Researcher: How can a nanobody grip a surface that mixes greasy side chains, which favor burial, with charged ones, which need polar partners once they leave water? The target is a YD repeat-containing protein from Antricoccus suffuscus.

Target sequence: MRTADTDATYYRTAATMAYPCGRLLRVTDDGTLAVYDQQQWRALGRAADVPDGAHAITAREASERVGQNA

Starting nanobody, numbered sequentially along the chain: QVQLVESGGGSVQAGGSLRLSCAASGQISSLLYMGWFRQAPGKEREGVAALNTVIEKTYYADSVKGRFTVSLDNAKNTVYLQMNSLKPEDTALYYCAALDATSSDPLRVSSYNYWGQGTQVTVSA

Folding the sequences together gives this model.
């Protein structure tokens, strides 16, 4: 068990045609921004790179999306 | 499979502007980067501008910074290149490209999997 999920901040991006429910993003405490893609977290940048259309979600909501989108 | 269709190329005098468009279709949900590349006669293809499609962070070659702007319209799955203050040395065949993996250098030609057919930009003195 790692503390990354409790120490991370999660976001959902704005809807698009390709992603009607948006994309799941994570910022870990080291400042790494990643997207959940094809059942893995893929690093894309830093915390400041969270797009303006994204909004914060809870860790529980993020966990549910990971389980549903596996 | 991803299809990329460029448009907006043409001829313009130095100091002018053009806007290129690249419409993406097919399995576009896998794409992480889209970018613009160019090849002038007798030269190797080089990266011009790119963006990450998820976070919309942008990357530019030094030769175009401050003059070119890459942007994304998610509603149309279209990437644009606004080219201002054009110079004769910007004359080239401009290609749209896309990448479905992470990259340490989004302007590296060899990283990109999908390519359009290209659109010609000609800048007269």
């Amino acid at each position: 068990m790692r503390t990354a999920d409790t120490d991370a901040t999660y976001y959902r991006t704005a809807a698009t045609m390709a992603y009607p429910c948006g994309r799941l993003l994570r910022v870990t405490d080291d400042g790494t921004l990643a997207v959940y893609d094809q059942q893995q977290w893929r690093a894309l940048g830093r915390a400041a790179d969270v797009p303006d259309g994204a909004h914060a979600i809870t860790a529980r909501e993020a966990s549910e999306r990971v389980g549903q989108n596996a | 499979q991803v299809q990329l269709v460029e448009s907006g190329g043409g001829s313009v005098q130095a100091g002018g502007s053009l806007r290129l468009s690249c419409a993406a279709s097919g399995q576009i949900s896998s794409l992480l980067y889209m970018g613009w590349f160019r090849q002038a006669p007798g030269k190797e293809r080089e990266g011009v501008a790119a963006l990450n499609t998820v976070i919309e962070k942008t990357y530019y070659a030094d030769s175009v910074k401050g003059r070119f702007t890459v942007s994304l319209d998610n509603a149309k799955n279209t990437v644009y290149l606004q080219m201002n203050s054009l110079k004769p040395e910007d004359t080239a065949l401009y290609y749209c490209a896309a990448l479905d993996a992470t990259s340490s250098d989004p302007l590296r030609v060899s990283s990109y999997n999908y390519w359009g057919q290209g659109t010609q930009v000609t800048v007269s003195a």

Modeller: Every structure and outcome here is a prediction, with no measured affinity behind it. The starting nanobody has no convincing docked position.

Researcher: Give me a call on binder swaps S30T, L32N and T102D: keep, cut or indifferent?

Modeller: Cut; predicted binding worsens. Neither sequence docks reliably, so contacts cannot explain these CDR1 and CDR3 swaps.

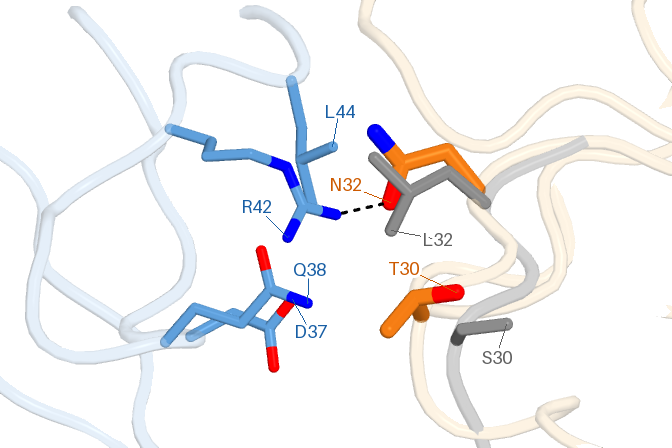
L32N and S30T near Asp37, Gln38, Arg42 and Leu44, with old side chains gray, new ones orange and target residues blue. Only one of the repeated predictions is pictured each time, with dashes for its possible hydrogen bonds; a bond that most other predictions lack is treated as absent in the text.

Researcher: Do S30N and L32Y improve affinity?

Modeller: Yes, predicted affinity improves, and this becomes the parent sequence. A pose emerges: Tyr32 lies against the target's Val35, Asp37, Arg42 and Leu44 and hydrogen-bonds to Asp37, while Asn30 grazes target Tyr19 and Gln38. A ring tipped with a hydroxyl plausibly suits this mixed patch.

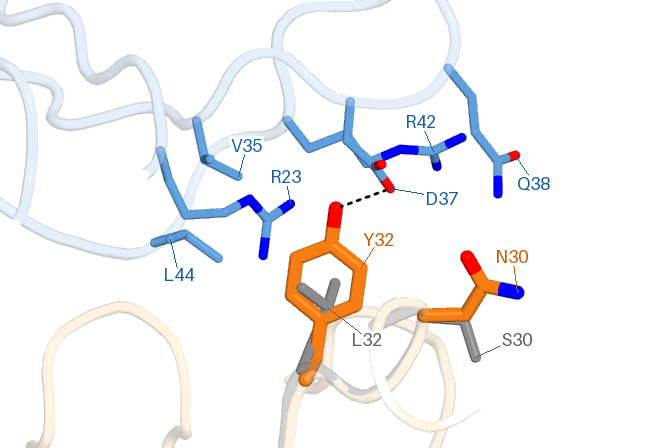
L32Y and S30N near target Val35, Asp37, Gln38, Arg42 and Leu44.

Researcher: Should Y32W and N52R go into affinity maturation?

Modeller: No; they seem to undermine modelled binding badly, leaving no reliable pose. Tryptophan lacks the hydroxyl, and arginine may crowd CDR2, where Asn52 only brushes the target's Leu44.

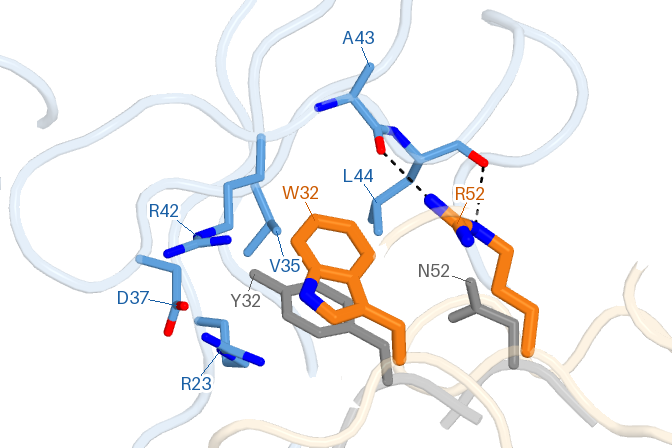
Y32W and N52R near target Asp37, Arg42 and Leu44.

Researcher: Do N30R, V54P and I55F strengthen, weaken or preserve binding?

Modeller: Weaken it greatly, by this estimate; the pose dissolves. Asn30 contributes little contact, but CDR2's Val54 covers target Val35 and Leu44, and Ile55 meets Leu44, Asp49 and Pro51. Proline and a bulky ring may distort that fit.

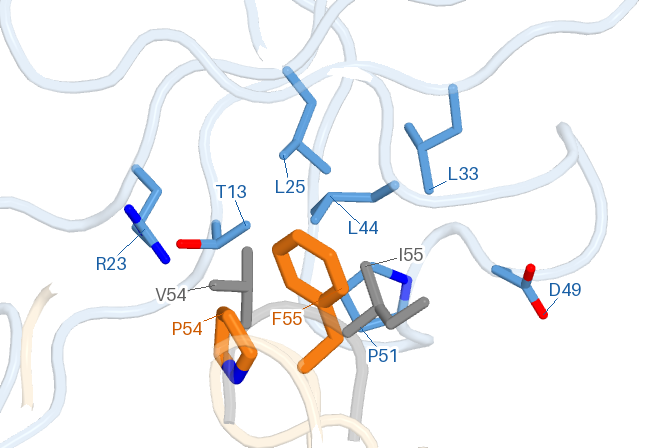
I55F and V54P near target Leu33, Leu44, Asp49 and Pro51.

Researcher: Keep or cut N30S with V54I?

Modeller: Keep both; predicted binding improves. Ser30 gives up a faint contact, while Ile54, one carbon larger, adds the target's Tyr19 and Arg23 to Val35 and Leu44, perhaps filling space better. The binder's Leu31 backbone gains a hydrogen bond to Tyr19, though Tyr32 leaves Val35 and Ile55 leaves Asp49.

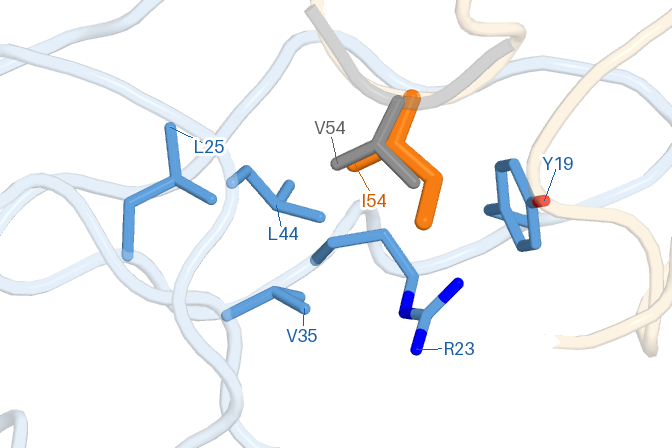
V54I near target Tyr19, Arg23, Val35 and Leu44.

Researcher: Is affinity better with Y32N and K57R?

Modeller: No, predicted affinity drops sharply, with no credible docking. Arginine retains the charge behind Lys57's salt bridge to target Asp49, so I suspect asparagine, probably too short to reach both Asp37 and Leu44 as Tyr32 does.

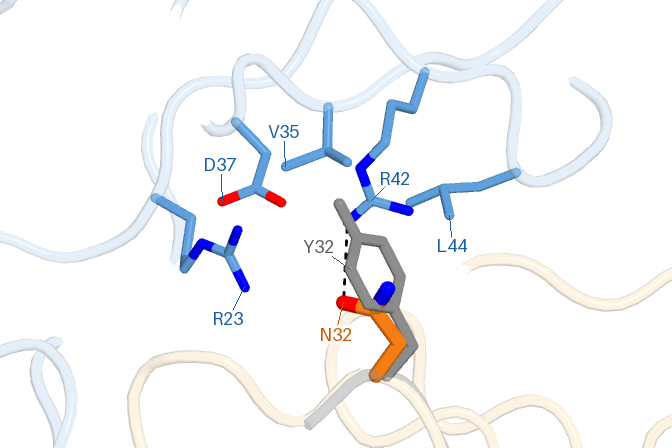
Y32N near target Asp37, Arg42 and Leu44.

Researcher: Do Y32F, I54S and I55E belong in maturation?

Modeller: No; modelled binding suffers severely and the pose is lost. Phenylalanine cannot hydrogen-bond to target Asp37, while serine and glutamate replace the two isoleucines covering Leu44. Any of these could be responsible.

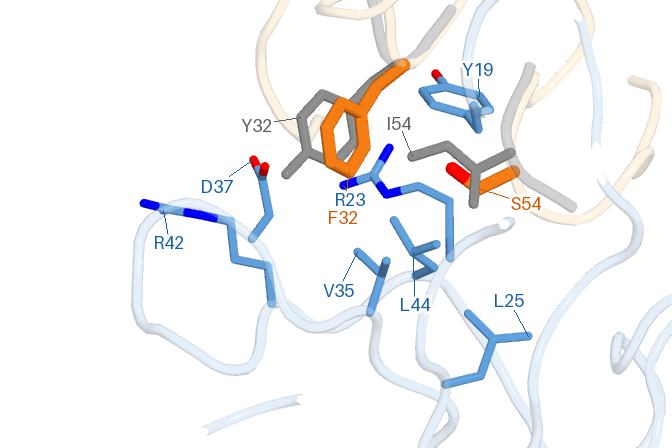
I54S and Y32F, laid onto the earlier design's pose, near target Val35, Asp37 and Leu44.

Researcher: Your estimate for S29Y with K57E?

Modeller: Much weaker predicted binding, without a settled pose. Ser29 sits against the target's Tyr19, where a ring may not fit, and Glu57 would turn the attraction to Asp49 into repulsion.

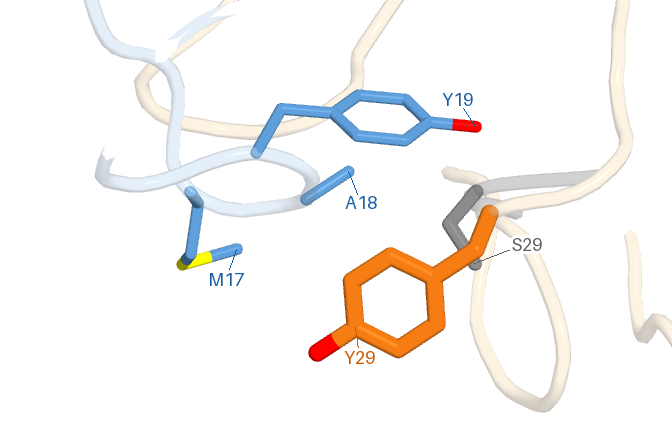
S29Y near target Met17, Ala18 and Tyr19.

Researcher: What is the call on L31M and Y32R?

Modeller: Cut; predicted binding is far worse and docking becomes uncertain. Methionine could retain Leu31's backbone bond to target Tyr19. Arginine might pair with Asp37, but it replaces the ring on Leu44 and brings positive charge near the target's Arg42.

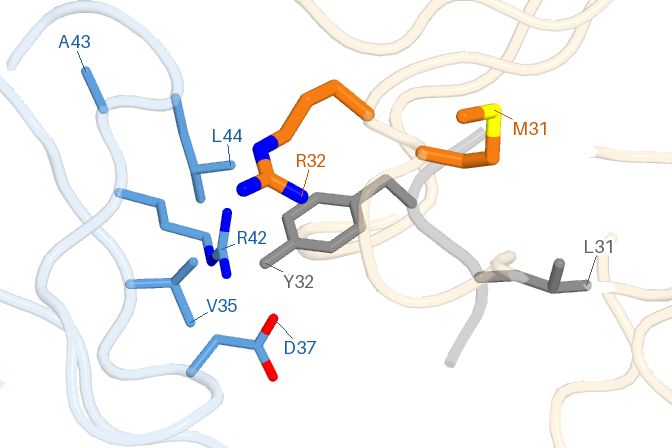
Y32R and L31M near target Asp37, Arg42 and Leu44.

Researcher: Do L31I, N52H and V109P raise affinity?

Modeller: Yes, predicted affinity rises, and all three carry forward. Ile31 trades the Tyr19 bond for packing on target Met17, His52 settles onto the Leu44 that asparagine only skimmed, and position 109 stays uninvolved. The binder's framework Asn74 gains hydrogen bonds to the backbone of Ala15 and Met17. Ile54 leaves Tyr19, and Ile55 exchanges Leu33 and Pro51 for Asp49. Better hydrophobic cover may explain the gain.

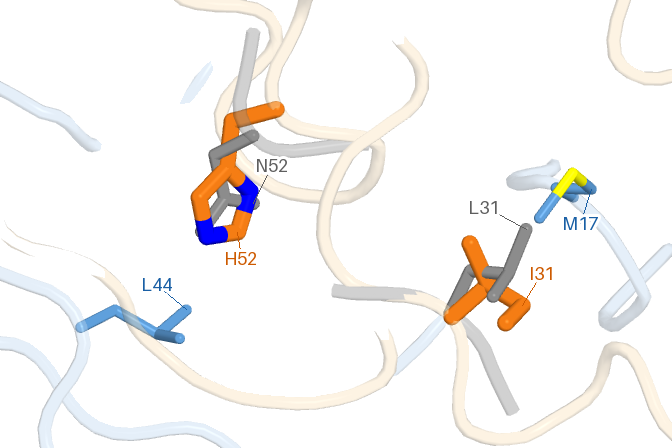
L31I and N52H near target Met17 and Leu44.

Researcher: Should E56G and D105L go forward?

Modeller: Yes; they seem to boost modelled binding and join the parent sequence. Glu56 only grazes target Pro51, and neither new residue makes a lasting contact. Binder Ser30 gains a hydrogen bond to Asp37 and Ile55 regains Leu33, so the benefit may be indirect.

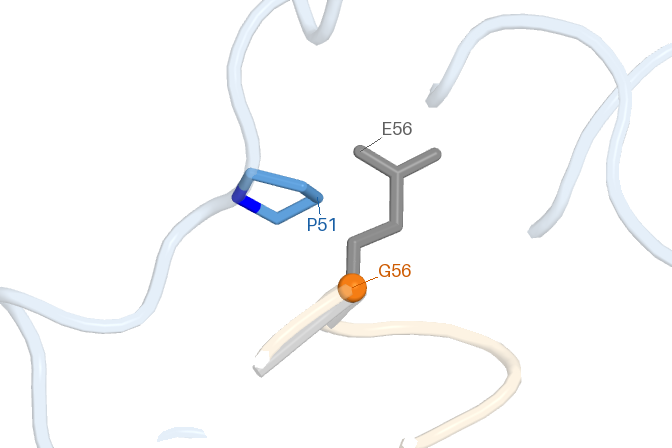
E56G near target Pro51.

Researcher: How do you expect I28T, H52F and I54V to affect binding?

Modeller: They weaken it greatly, by this estimate, and no firm pose survives. Thr28 offers the target's Met17 and Ala18 less hydrophobic surface than isoleucine, Phe52 changes the ring on Leu44, and Val54 shrinks the cover over Val35 and Leu44. Valine works in an earlier parent, so it is unlikely to be the sole cause.

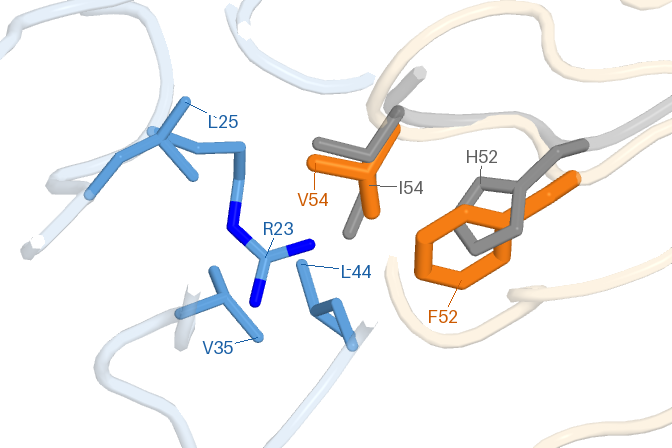
I54V and H52F near target Val35 and Leu44.

Researcher: Keep, cut or indifferent on D100E and N113D?

Modeller: Indifferent; predicted binding is about flat, so the parent stays. Both CDR3 positions start without stable contacts, and Glu100 merely brushes target Arg42. Binder Asn74 adds packing on Ala15 while His52 leaves Leu44.

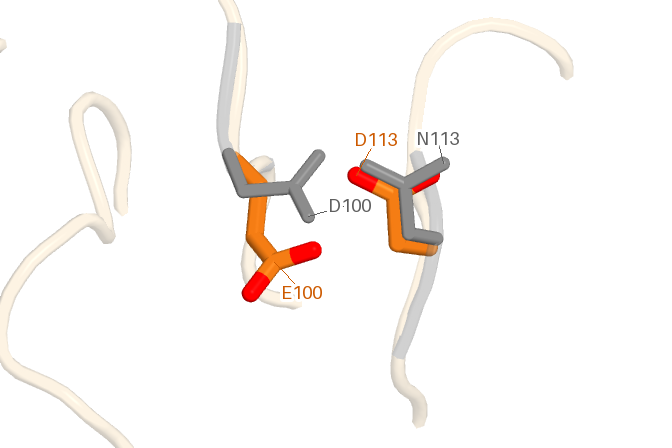
D100E and N113D, with no target residue close enough to draw.

Researcher: Would I28K, T53N and I54M improve affinity?

Modeller: No, predicted affinity plunges and the pose goes. Lysine puts charge where Ile28 meets target Met17 and Ala18, and flexible methionine may fit Val35 and Leu44 less snugly than Ile54. Thr53 only skims Thr16 and Met17, leaving asparagine's role unclear.

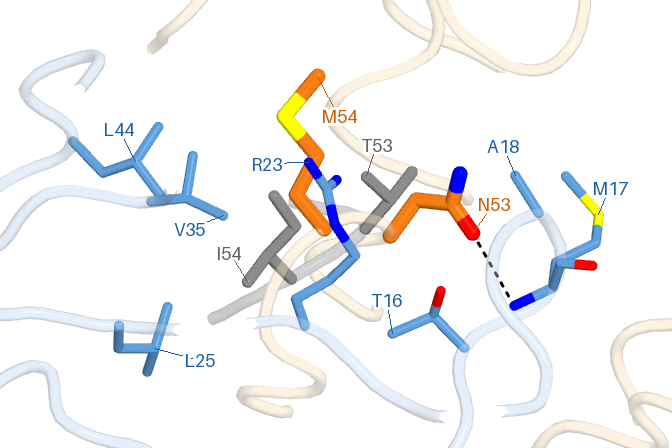
I54M and T53N near target Thr16, Met17, Val35 and Leu44.

Researcher: Are I31A and Y32G worth maturing?

Modeller: No; modelled binding is far poorer, with no dependable pose. Truncating both side chains presumably uncovers the target's Met17 and Leu44 and removes the tyrosine's bond to Asp37.

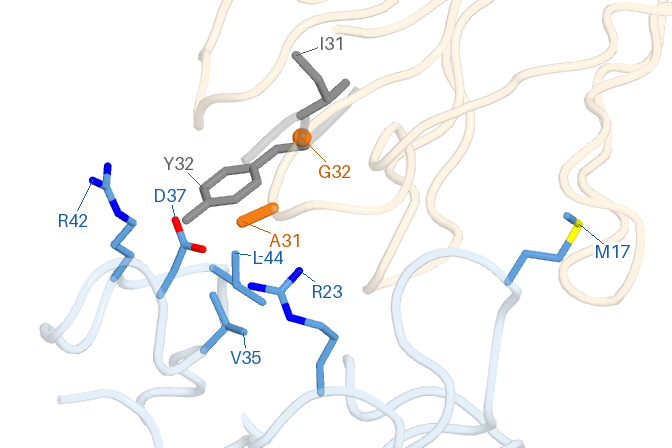
Y32G and I31A near target Met17, Asp37 and Leu44.

Researcher: Do S29P and M34L strengthen, weaken or preserve binding?

Modeller: Weaken it considerably, by this estimate, although a pose remains. Pro29 keeps the backbone bond to target Tyr19 but loses the packing, and Leu34 loses methionine's contact with Met17. Binder Ile28 and Ile31 also leave Met17, and Ser30 releases Gln38. Tyr32 regains Val35, apparently too little to offset the uncovered Met17.

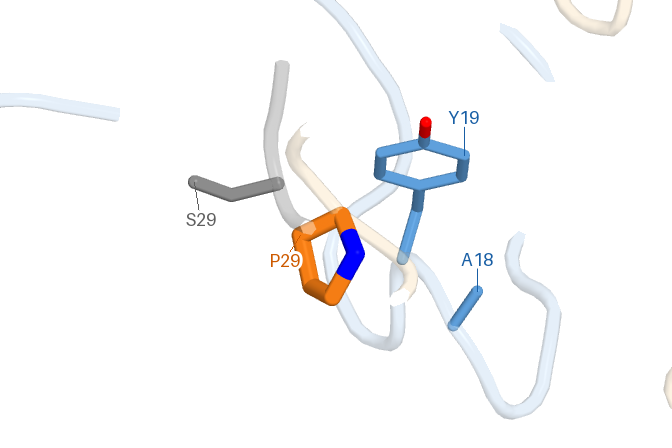
S29P near target Ala18 and Tyr19.

Researcher: Your call on D100E with S104T?

Modeller: Indifferent; predicted binding hardly moves, and the parent stands. Neither CDR3 position holds the target before or after these conservative swaps, though binder Asn74 picks up packing on Ala15.

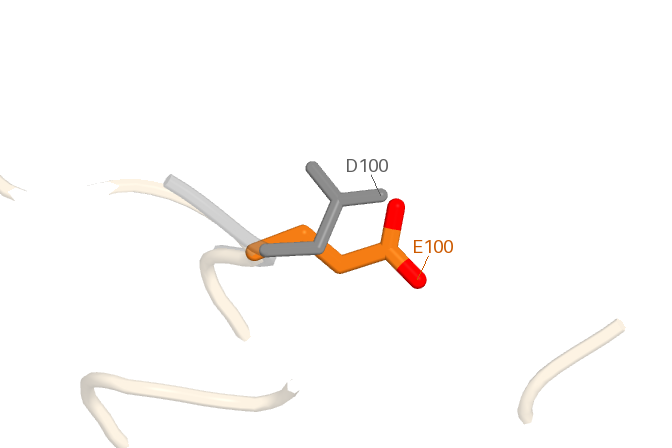
D100E, with no target residue close enough to draw.

Researcher: Does affinity improve with Y32L and H52N?

Modeller: No, predicted affinity falls steeply and the docking is lost. Both swaps remove rings from target Leu44, and leucine cannot hydrogen-bond to Asp37. Earlier parents dock with Asn52, which points toward the missing tyrosine.

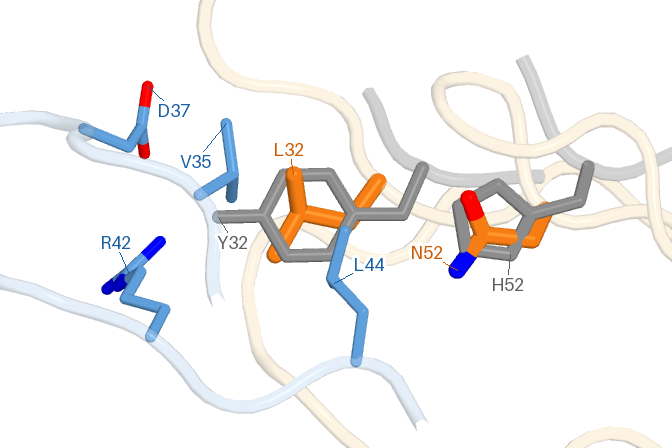
Y32L and H52N near target Val35, Asp37 and Leu44.

Researcher: Should A101R and N113D go into maturation?

Modeller: Optional; modelled binding seems unaffected, so the parent is retained. Neither CDR3 position engages the target in either form, which probably explains why the new charges matter little.

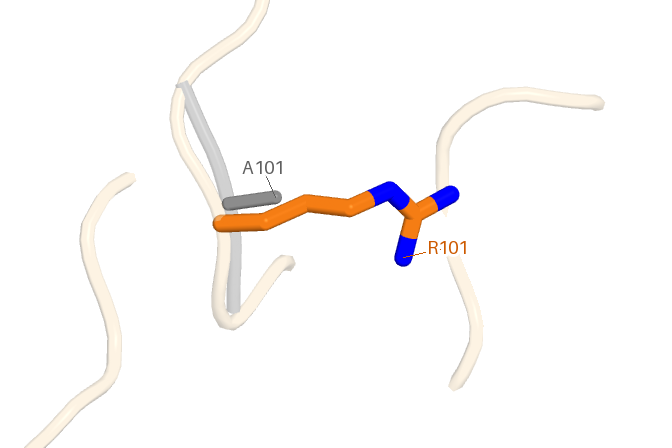
A101R, with no target residue close enough to draw.

Researcher: Which design is best overall?

Modeller: The one carrying L31I, L32Y, N52H, V54I, E56G, D105L and V109P. It is predicted to bind far better than the start, with moderate confidence in its interface.

Final sequence: QVQLVESGGGSVQAGGSLRLSCAASGQISSIYYMGWFRQAPGKEREGVAALHTIIGKTYYADSVKGRFTVSLDNAKNTVYLQMNSLKPEDTALYYCAALDATSSLPLRPSSYNYWGQGTQVTVSA

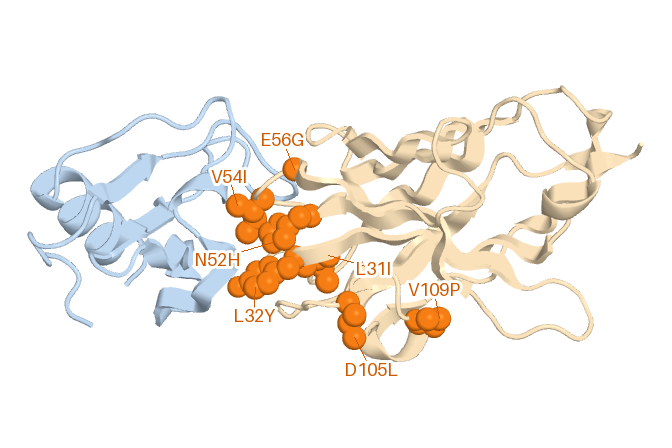
The final complex, with the target pale blue, the binder pale orange and side chains that differ from the start as orange spheres.

Researcher: What does this target want from a binder?

Modeller: The predictions favor covering two hydrophobic patches, with hydrogen bonds alongside. The target's Leu44 takes binder Tyr32, His52, Ile54, Ile55 and Thr102, with the isoleucines extending to Val35 and Leu33. Its Met17 takes binder Ile28, Ile31, Met34 and framework Leu72, while Asn74 and Asn77 bond to the nearby target backbone. Small residues suit the rim: binder Ser29 meets Tyr19, and Ser30 bonds to Asp37 and Gln38.

Position 32 appears to want tyrosine, with a ring for Leu44 and a hydroxyl for Asp37. Every variant replacing it fares far worse, though each carries other swaps too. The predictions also argue against polar or charged residues at binder positions 28, 54 and 55, and against loosening the cover on Met17. The CDR3 positions without target contacts look the most tolerant of change.